Substitutions in a minibinder against RecX

The target is the regulatory protein RecX from Desulfobacterales.

Target sequence: MGGDTRRAAMDAAVRLLARRNHSAYELSQKLRQRGFGNGEIETVLAECERYHYIDDEETARSFFRELKARGHGFQRIRQEMKKKGLAGDAVDALLGEYAESADEVTNARRAIEKKQARFERETDPRKRREKIYRFLCSRGYSRAVISTLMGEIA

Starting binder: MEEAKRLEREIRILLKAIKSMSPEAKEKVEKLAEEAENAETEEEYIKAAEEIKKILQEELKKQ

Predicted structure:
Amino acid sequence: MGGDTRRAAMDAAVRLLARRNHSAYELSQKLRQRGFGNGEIETVLAECERYHYIDDEETARSFFRELKARGHGFQRIRQEMKKKGLAGDAVDALLGEYAESADEVTNARRAIEKKQARFERETDPRKRREKIYRFLCSRGYSRAVISTLMGEIA
Amino acid sequence: MEEAKRLEREIRILLKAIKSMSPEAKEKVEKLAEEAENAETEEEYIKAAEEIKKILQEELKKQ
Repeated sequence: MGGDTRRAAMDAAVRLLARRNHSAYELSQKLRQRGFGNGEIETVLAECERYHYIDDEETARSFFRELKARGHGFQRIRQEMKKKGLAGDAVDALLGEYAESADEVTNARRAIEKKQARFERETDPRKRREKIYRFLCSRGYSRAVISTLMGEIA
Repeated sequence: MEEAKRLEREIRILLKAIKSMSPEAKEKVEKLAEEAENAETEEEYIKAAEEIKKILQEELKKQ
């Protein structure tokens, strides 16, 4: 009885991981939703960590890189990390470096460039400036970065 | 190096998830594994590993 349930939990975990990477938190939440108990979930997570099927530090780095490449700012990336239960010193270091270096400014500038044709369709400079401002806010860029970019735009 | 490690992890997980593999898929995977083993550059290794991953993903969908 208990062995069958644990094996079923492990099978479910492996099938989830085969489709995509998961944080430990994400995996535990999905197993709980499938009705597995806390003890079974704890055992499965330990096995997945032992065999390196999950690795929250690498997941955090990969996810951070993905969100940065999509043109997201510090606030949005922090929110998305929290949603996946990704936390700790490695996450704090990634976010800190992003916020304190020129990285966030550079990424915001690149995100505007990727949408250049869209912004240039608006020929009124004031309306175009407003569209860029709203875009940066929606991407979760810090206030300091938005202020810097808006100061660069005529 | 980091991409290669990620692909290796993904392949291990797929192999664990798959219950059976067709003889055709097994032969293709074995050939690609040999290519990866003999790869002279990381790019060659990654290319072979990505192909292995695709084949395993297709096999998993059949189940």

All structures here are predicted, and every effect on binding is computed from those predictions rather than measured.

Q: The binder's R9, in helix 1, lightly touches target H52, Y53, D55 and E58. What does R to E at position 9 do?

A: Computed binding goes down, and the variant has no reliable pose. The new negative charge is probably unwelcome beside the acidic D55 and E58. The starting design remains the incumbent.

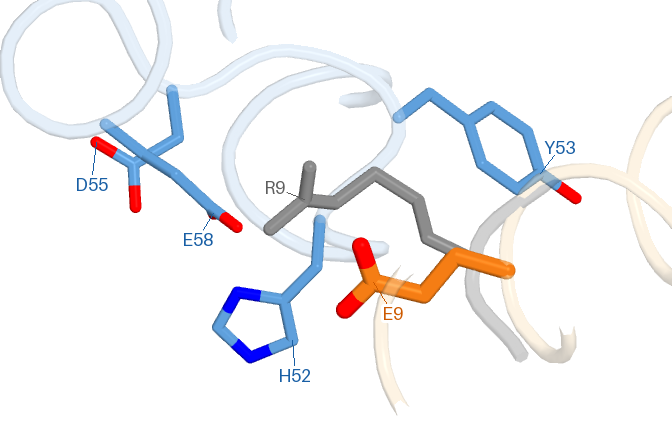
R to E at position 9 near target H52, Y53, D55 and E58, with the old side chain gray, the new one orange and target residues blue. Dashes in these pictures mark polar contacts in a single prediction; the text counts only contacts that most of the models share.

Q: In helix 3, binder L60 grazes target A18. What about L to V at position 60?

A: This lowers computed binding and leaves the binder's placement uncertain. Valine is shorter and may not reach the target. The leucine stays.

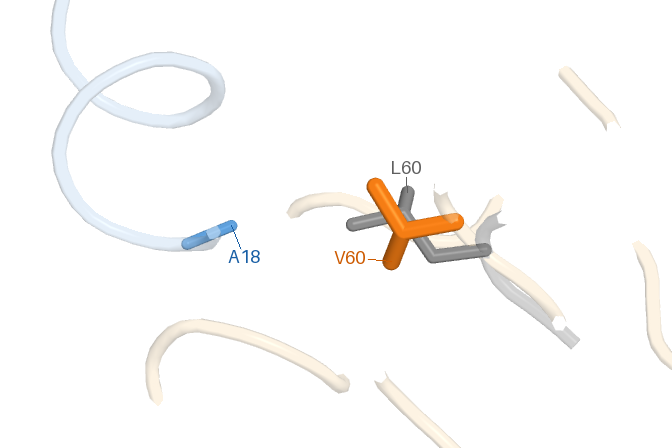
L to V at position 60, with target A18.

Q: Binder A17, in helix 1, brushes target V14 and A18. How does A to V at position 17 fare?

A: Computed binding drops, with no trustworthy pose. A branched side chain may crowd this spot, and valine also suits a helix less well than alanine does. The substitution is discarded.

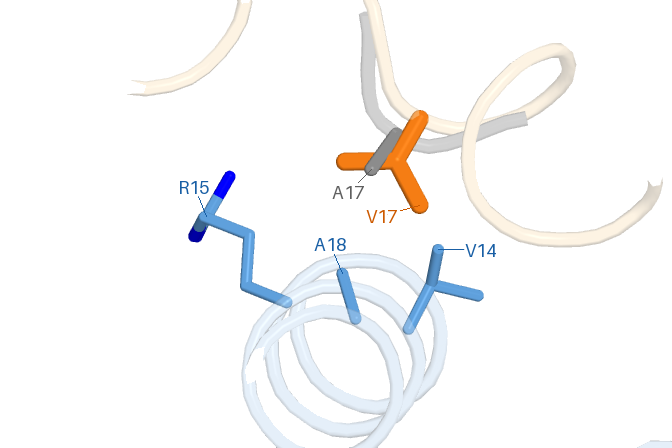
A to V at position 17, laid onto the earlier design's pose, with target V14, R15 and A18.

Q: Binder I13 rests against target L17, A18 and Y53, and binder K16 against target V14. What follows from I to K at position 13 with K to Q at position 16?

A: Computed binding goes down and the pose becomes doubtful, so neither is kept. A charge on that largely nonpolar patch is a plausible cause, but the two effects cannot be separated.

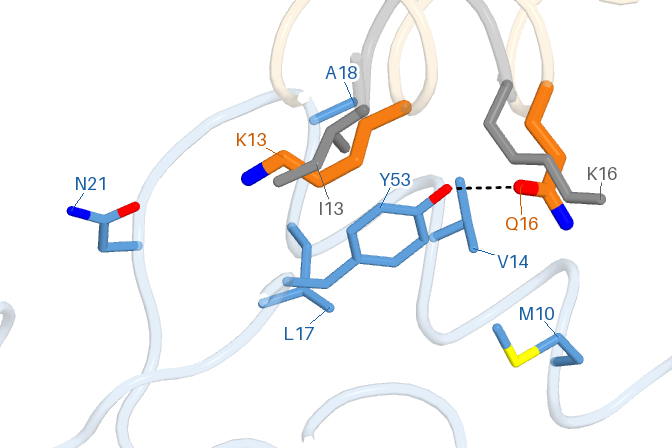
I to K at position 13 and K to Q at position 16, with target residues including V14, L17, A18 and Y53.

Q: Binder L60 still makes only slight contact with target A18. What does L to F at position 60 do?

A: Computed binding goes up. F60 lies against target R15, A18 and R19. Elsewhere, binder R9 settles onto target Y53, and binder R6 is no longer close to the like charge of target R65. The larger ring probably covers surface that leucine could not, including the nonpolar stems of the arginines. This variant becomes the incumbent.

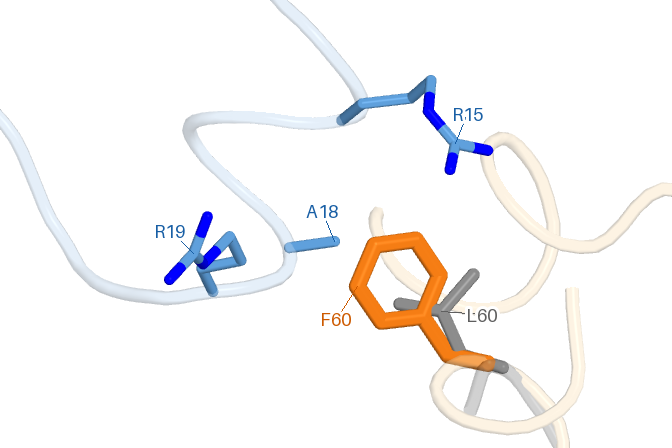
L to F at position 60, with target R15, A18 and R19.

Q: Binder R12, in helix 1, hydrogen-bonds to the backbone of target Y51, while binder K19, in a loop, has no steady contact. What about R to G at position 12 with K to R at position 19?

A: Together they reduce computed binding. G12 only skims target Y53, though binder K16 gains contact with that ring. The binder's R19 forms a salt bridge with target D11 but sits near the positive target R15. That repulsion, the lost arginine at 12 or glycine's tendency to loosen a helix could each contribute. Neither substitution is kept.

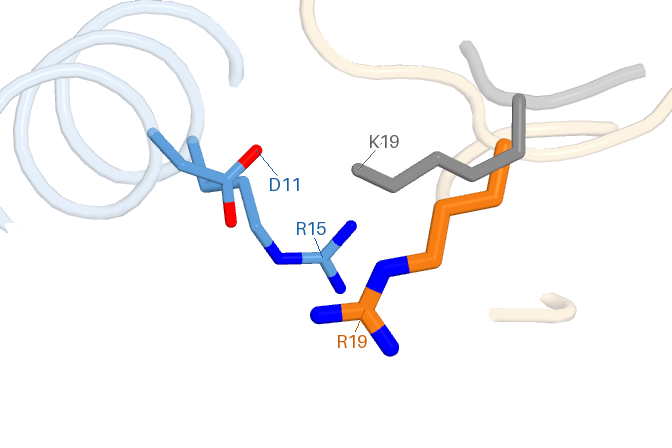
K to R at position 19, with target D11 and R15.

Q: Binder R12 retains its hydrogen bond to target Y51. How does R to F at position 12 fare?

A: Computed binding falls. F12 lies on target Y53 but cannot make the hydrogen bond, and binder R9 loses its packing on Y53. The new ring may compete with R9 for that surface. R12 stays.

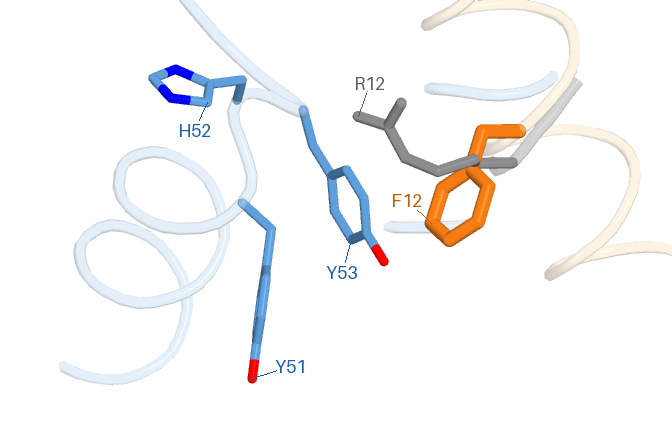
R to F at position 12, with target Y51, H52 and Y53.

Q: In the incumbent, binder A17 lightly touches target V14, R15 and A18. What does A to S at position 17 do?

A: Computed binding goes down sharply, and no dependable pose emerges. Serine is hardly larger than alanine, so bulk is an unlikely explanation. Its hydroxyl may be poorly accommodated in nonpolar surroundings, or it may weaken the helix. The incumbent stands.

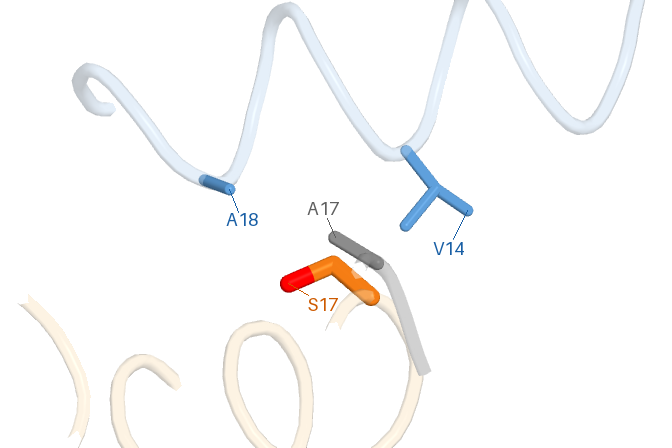
A to S at position 17, with target V14 and A18.

Q: Binder R9 now lies against target H52 and Y53 and forms a salt bridge with target E58. What about R to F at position 9?

A: The loss in computed binding is large, and the pose is unreliable. Like glutamate, phenylalanine cannot pair with E58, which suggests that this site needs arginine's positive charge as well as its packing. R9 is retained.

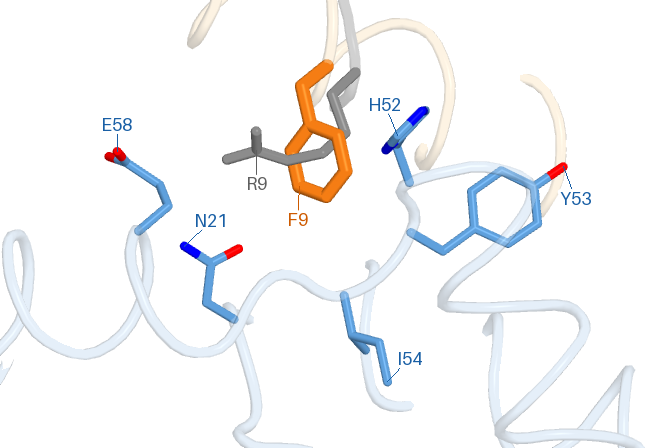
R to F at position 9, with target N21, H52, Y53, I54 and E58.

Q: Binder A17 sits just within reach of target V14, R15 and A18. What follows from A to E at position 17?

A: Computed binding plunges, leaving no credible pose. Although target R15 is nearby, a larger, charged side chain seems a poor match for V14 and A18. The alanine stays.

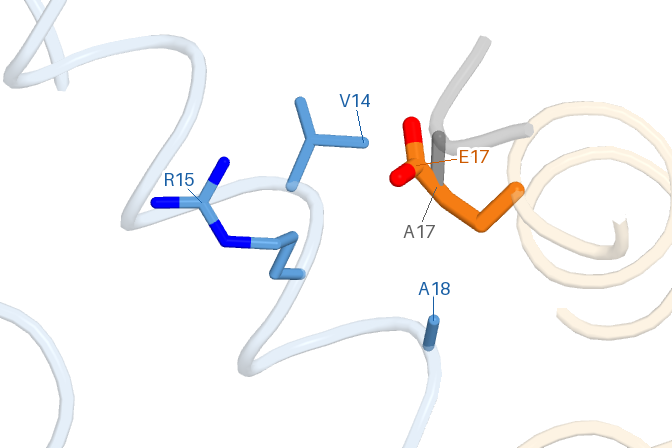
A to E at position 17, with target V14, R15 and A18.

Q: Binder F60 covers target R15, A18 and R19. How does F to Y at position 60 fare?

A: Computed binding goes down. Y60 packs only against A18. Binder L14 also loses its contact with A18, and binder R12 its hydrogen bond to target Y51. The added hydroxyl may shift the ring and the binder with it. F60 is retained.

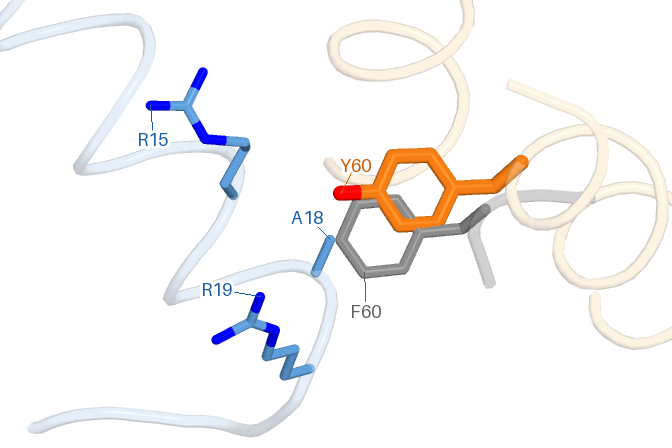
F to Y at position 60, with target R15, A18 and R19.

Q: Binder A17 still grazes target V14, R15 and A18. What does A to Q at position 17 do?

A: A steep fall in computed binding follows, again without a reliable pose. Glutamine is uncharged, so charge alone cannot explain this position. Taken together, V, S, E and Q suggest a need for something both small and nonpolar. The incumbent is unchanged.

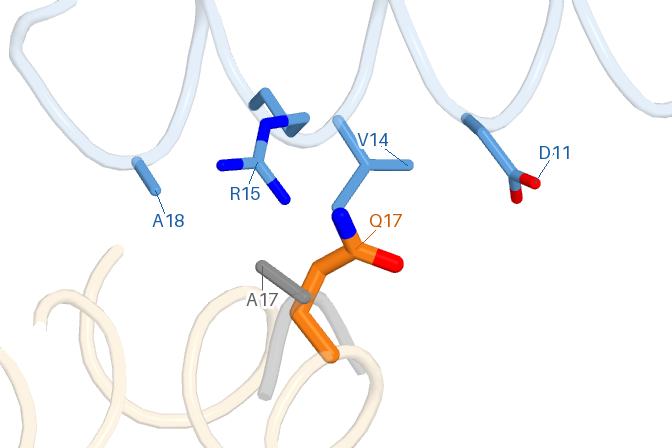
A to Q at position 17, with target D11, V14, R15 and A18.

Q: Binder I13 nestles against target L17, A18 and Y53. What about I to V at position 13?

A: Computed binding rises. V13 keeps the same partners. Binder R9 now packs against and hydrogen-bonds to target N21, and binder R6 gains a hydrogen bond with target E58 involving the backbone, while binder R12 loses its bond to target Y51. The smaller nonpolar side chain may let helix 1 seat more snugly. This variant becomes the incumbent.

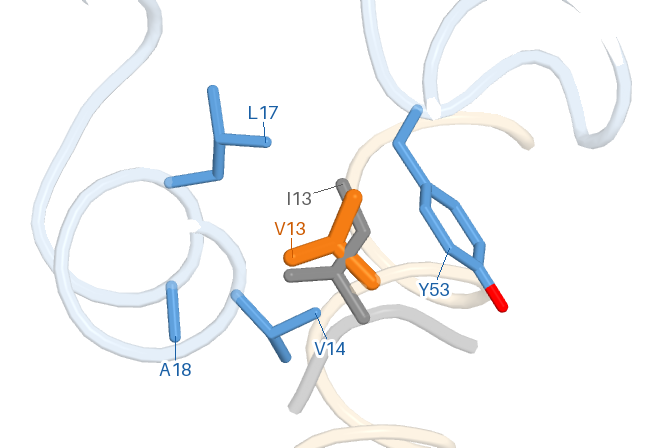
I to V at position 13, with target V14, L17, A18 and Y53.

Q: Binder E50, in helix 3, has no lasting contact with the target. What does E to K at position 50 do?

A: Computed binding holds about level. K50 makes no steady contact either, which probably explains why reversing the charge matters so little. The incumbent keeps E50.

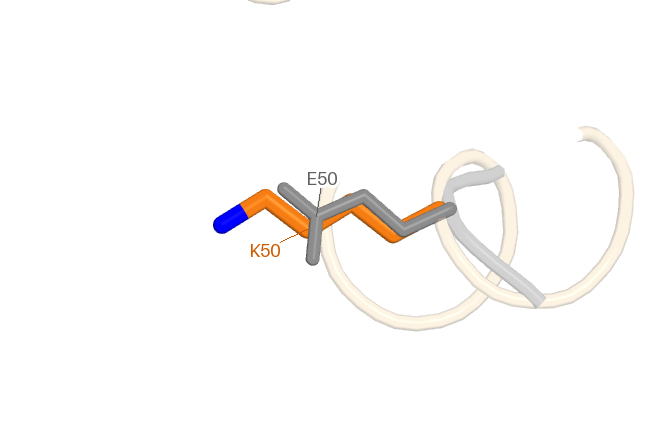
E to K at position 50, with no target residue close enough to be drawn.

Q: Binder K16 leans on target V14 and Y53, while binder S20, in a loop, has no steady contact. What follows from K to A at position 16 with S to T at position 20?

A: Computed binding goes up. A16 keeps the packing on Y53 but not on V14, and T20 still has no steady partner. The contacts do not explain the gain, and neither substitution can be credited alone. Both pass into the new incumbent.

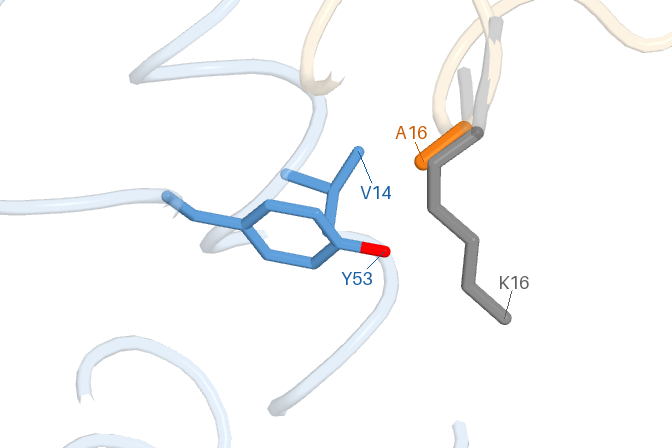
K to A at position 16, with target V14 and Y53.

Q: Binder K5, in helix 1, just reaches target E58. How does K to R at position 5 fare?

A: Computed binding is essentially unchanged. R5 carries the same charge and makes the same glancing contact, so it seems to add little. K5 stays.

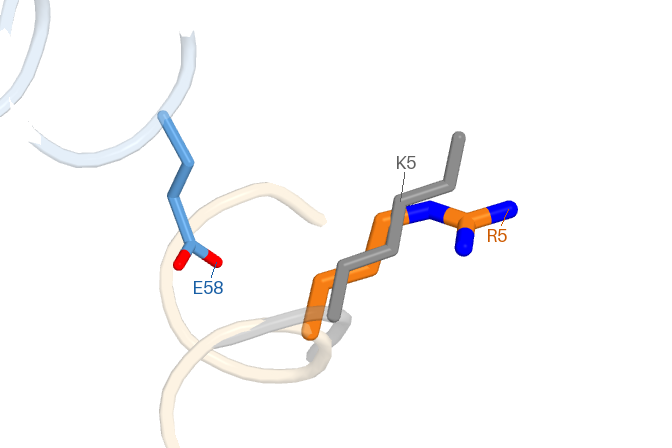
K to R at position 5, with target E58.

The best design overall carries I to V at position 13, K to A at position 16, S to T at position 20 and L to F at position 60. Its computed binding is far above that of the start, and its interface is predicted with confidence.

Final binder: MEEAKRLEREIRVLLAAIKTMSPEAKEKVEKLAEEAENAETEEEYIKAAEEIKKILQEEFKKQ

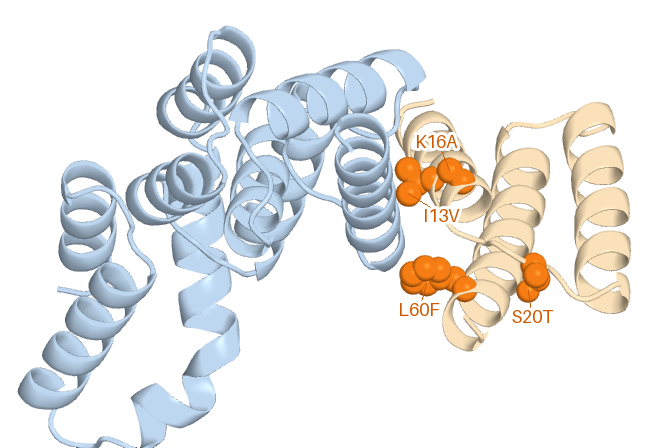
The final complex, with the target pale blue, the binder pale orange and the side chains that differ from the start as orange spheres.

For this target, the predictions favor compact nonpolar side chains on helix 1, facing the patch formed by target V14, L17, A18 and Y53. Valine is preferred to isoleucine at binder position 13, and alanine to everything tried at 17. Binder L14 on target A18 and binder A16 on target Y53 complete this packing. From helix 3, phenylalanine at 60 spans target R15, A18 and R19 and is favored over leucine, valine and tyrosine.

Beside that patch, the predictions favor arginine at binder positions 9 and 12. In the final model, R9 forms a salt bridge with target E58, hydrogen-bonds to target N21 and lies against target Y53 and I54. R12 rests on Y53 and hydrogen-bonds to the backbone of target H52. Binder E2 pairs with target R65, and binder R6 contacts target E58 despite sitting near R65, though neither position was varied.

The predictions argue against larger or polar side chains at 17, acidic or aromatic ones at 9, phenylalanine at 12 and, less certainly, a charge at 13. The substitutions tried at 5 and 50 make little difference to computed binding.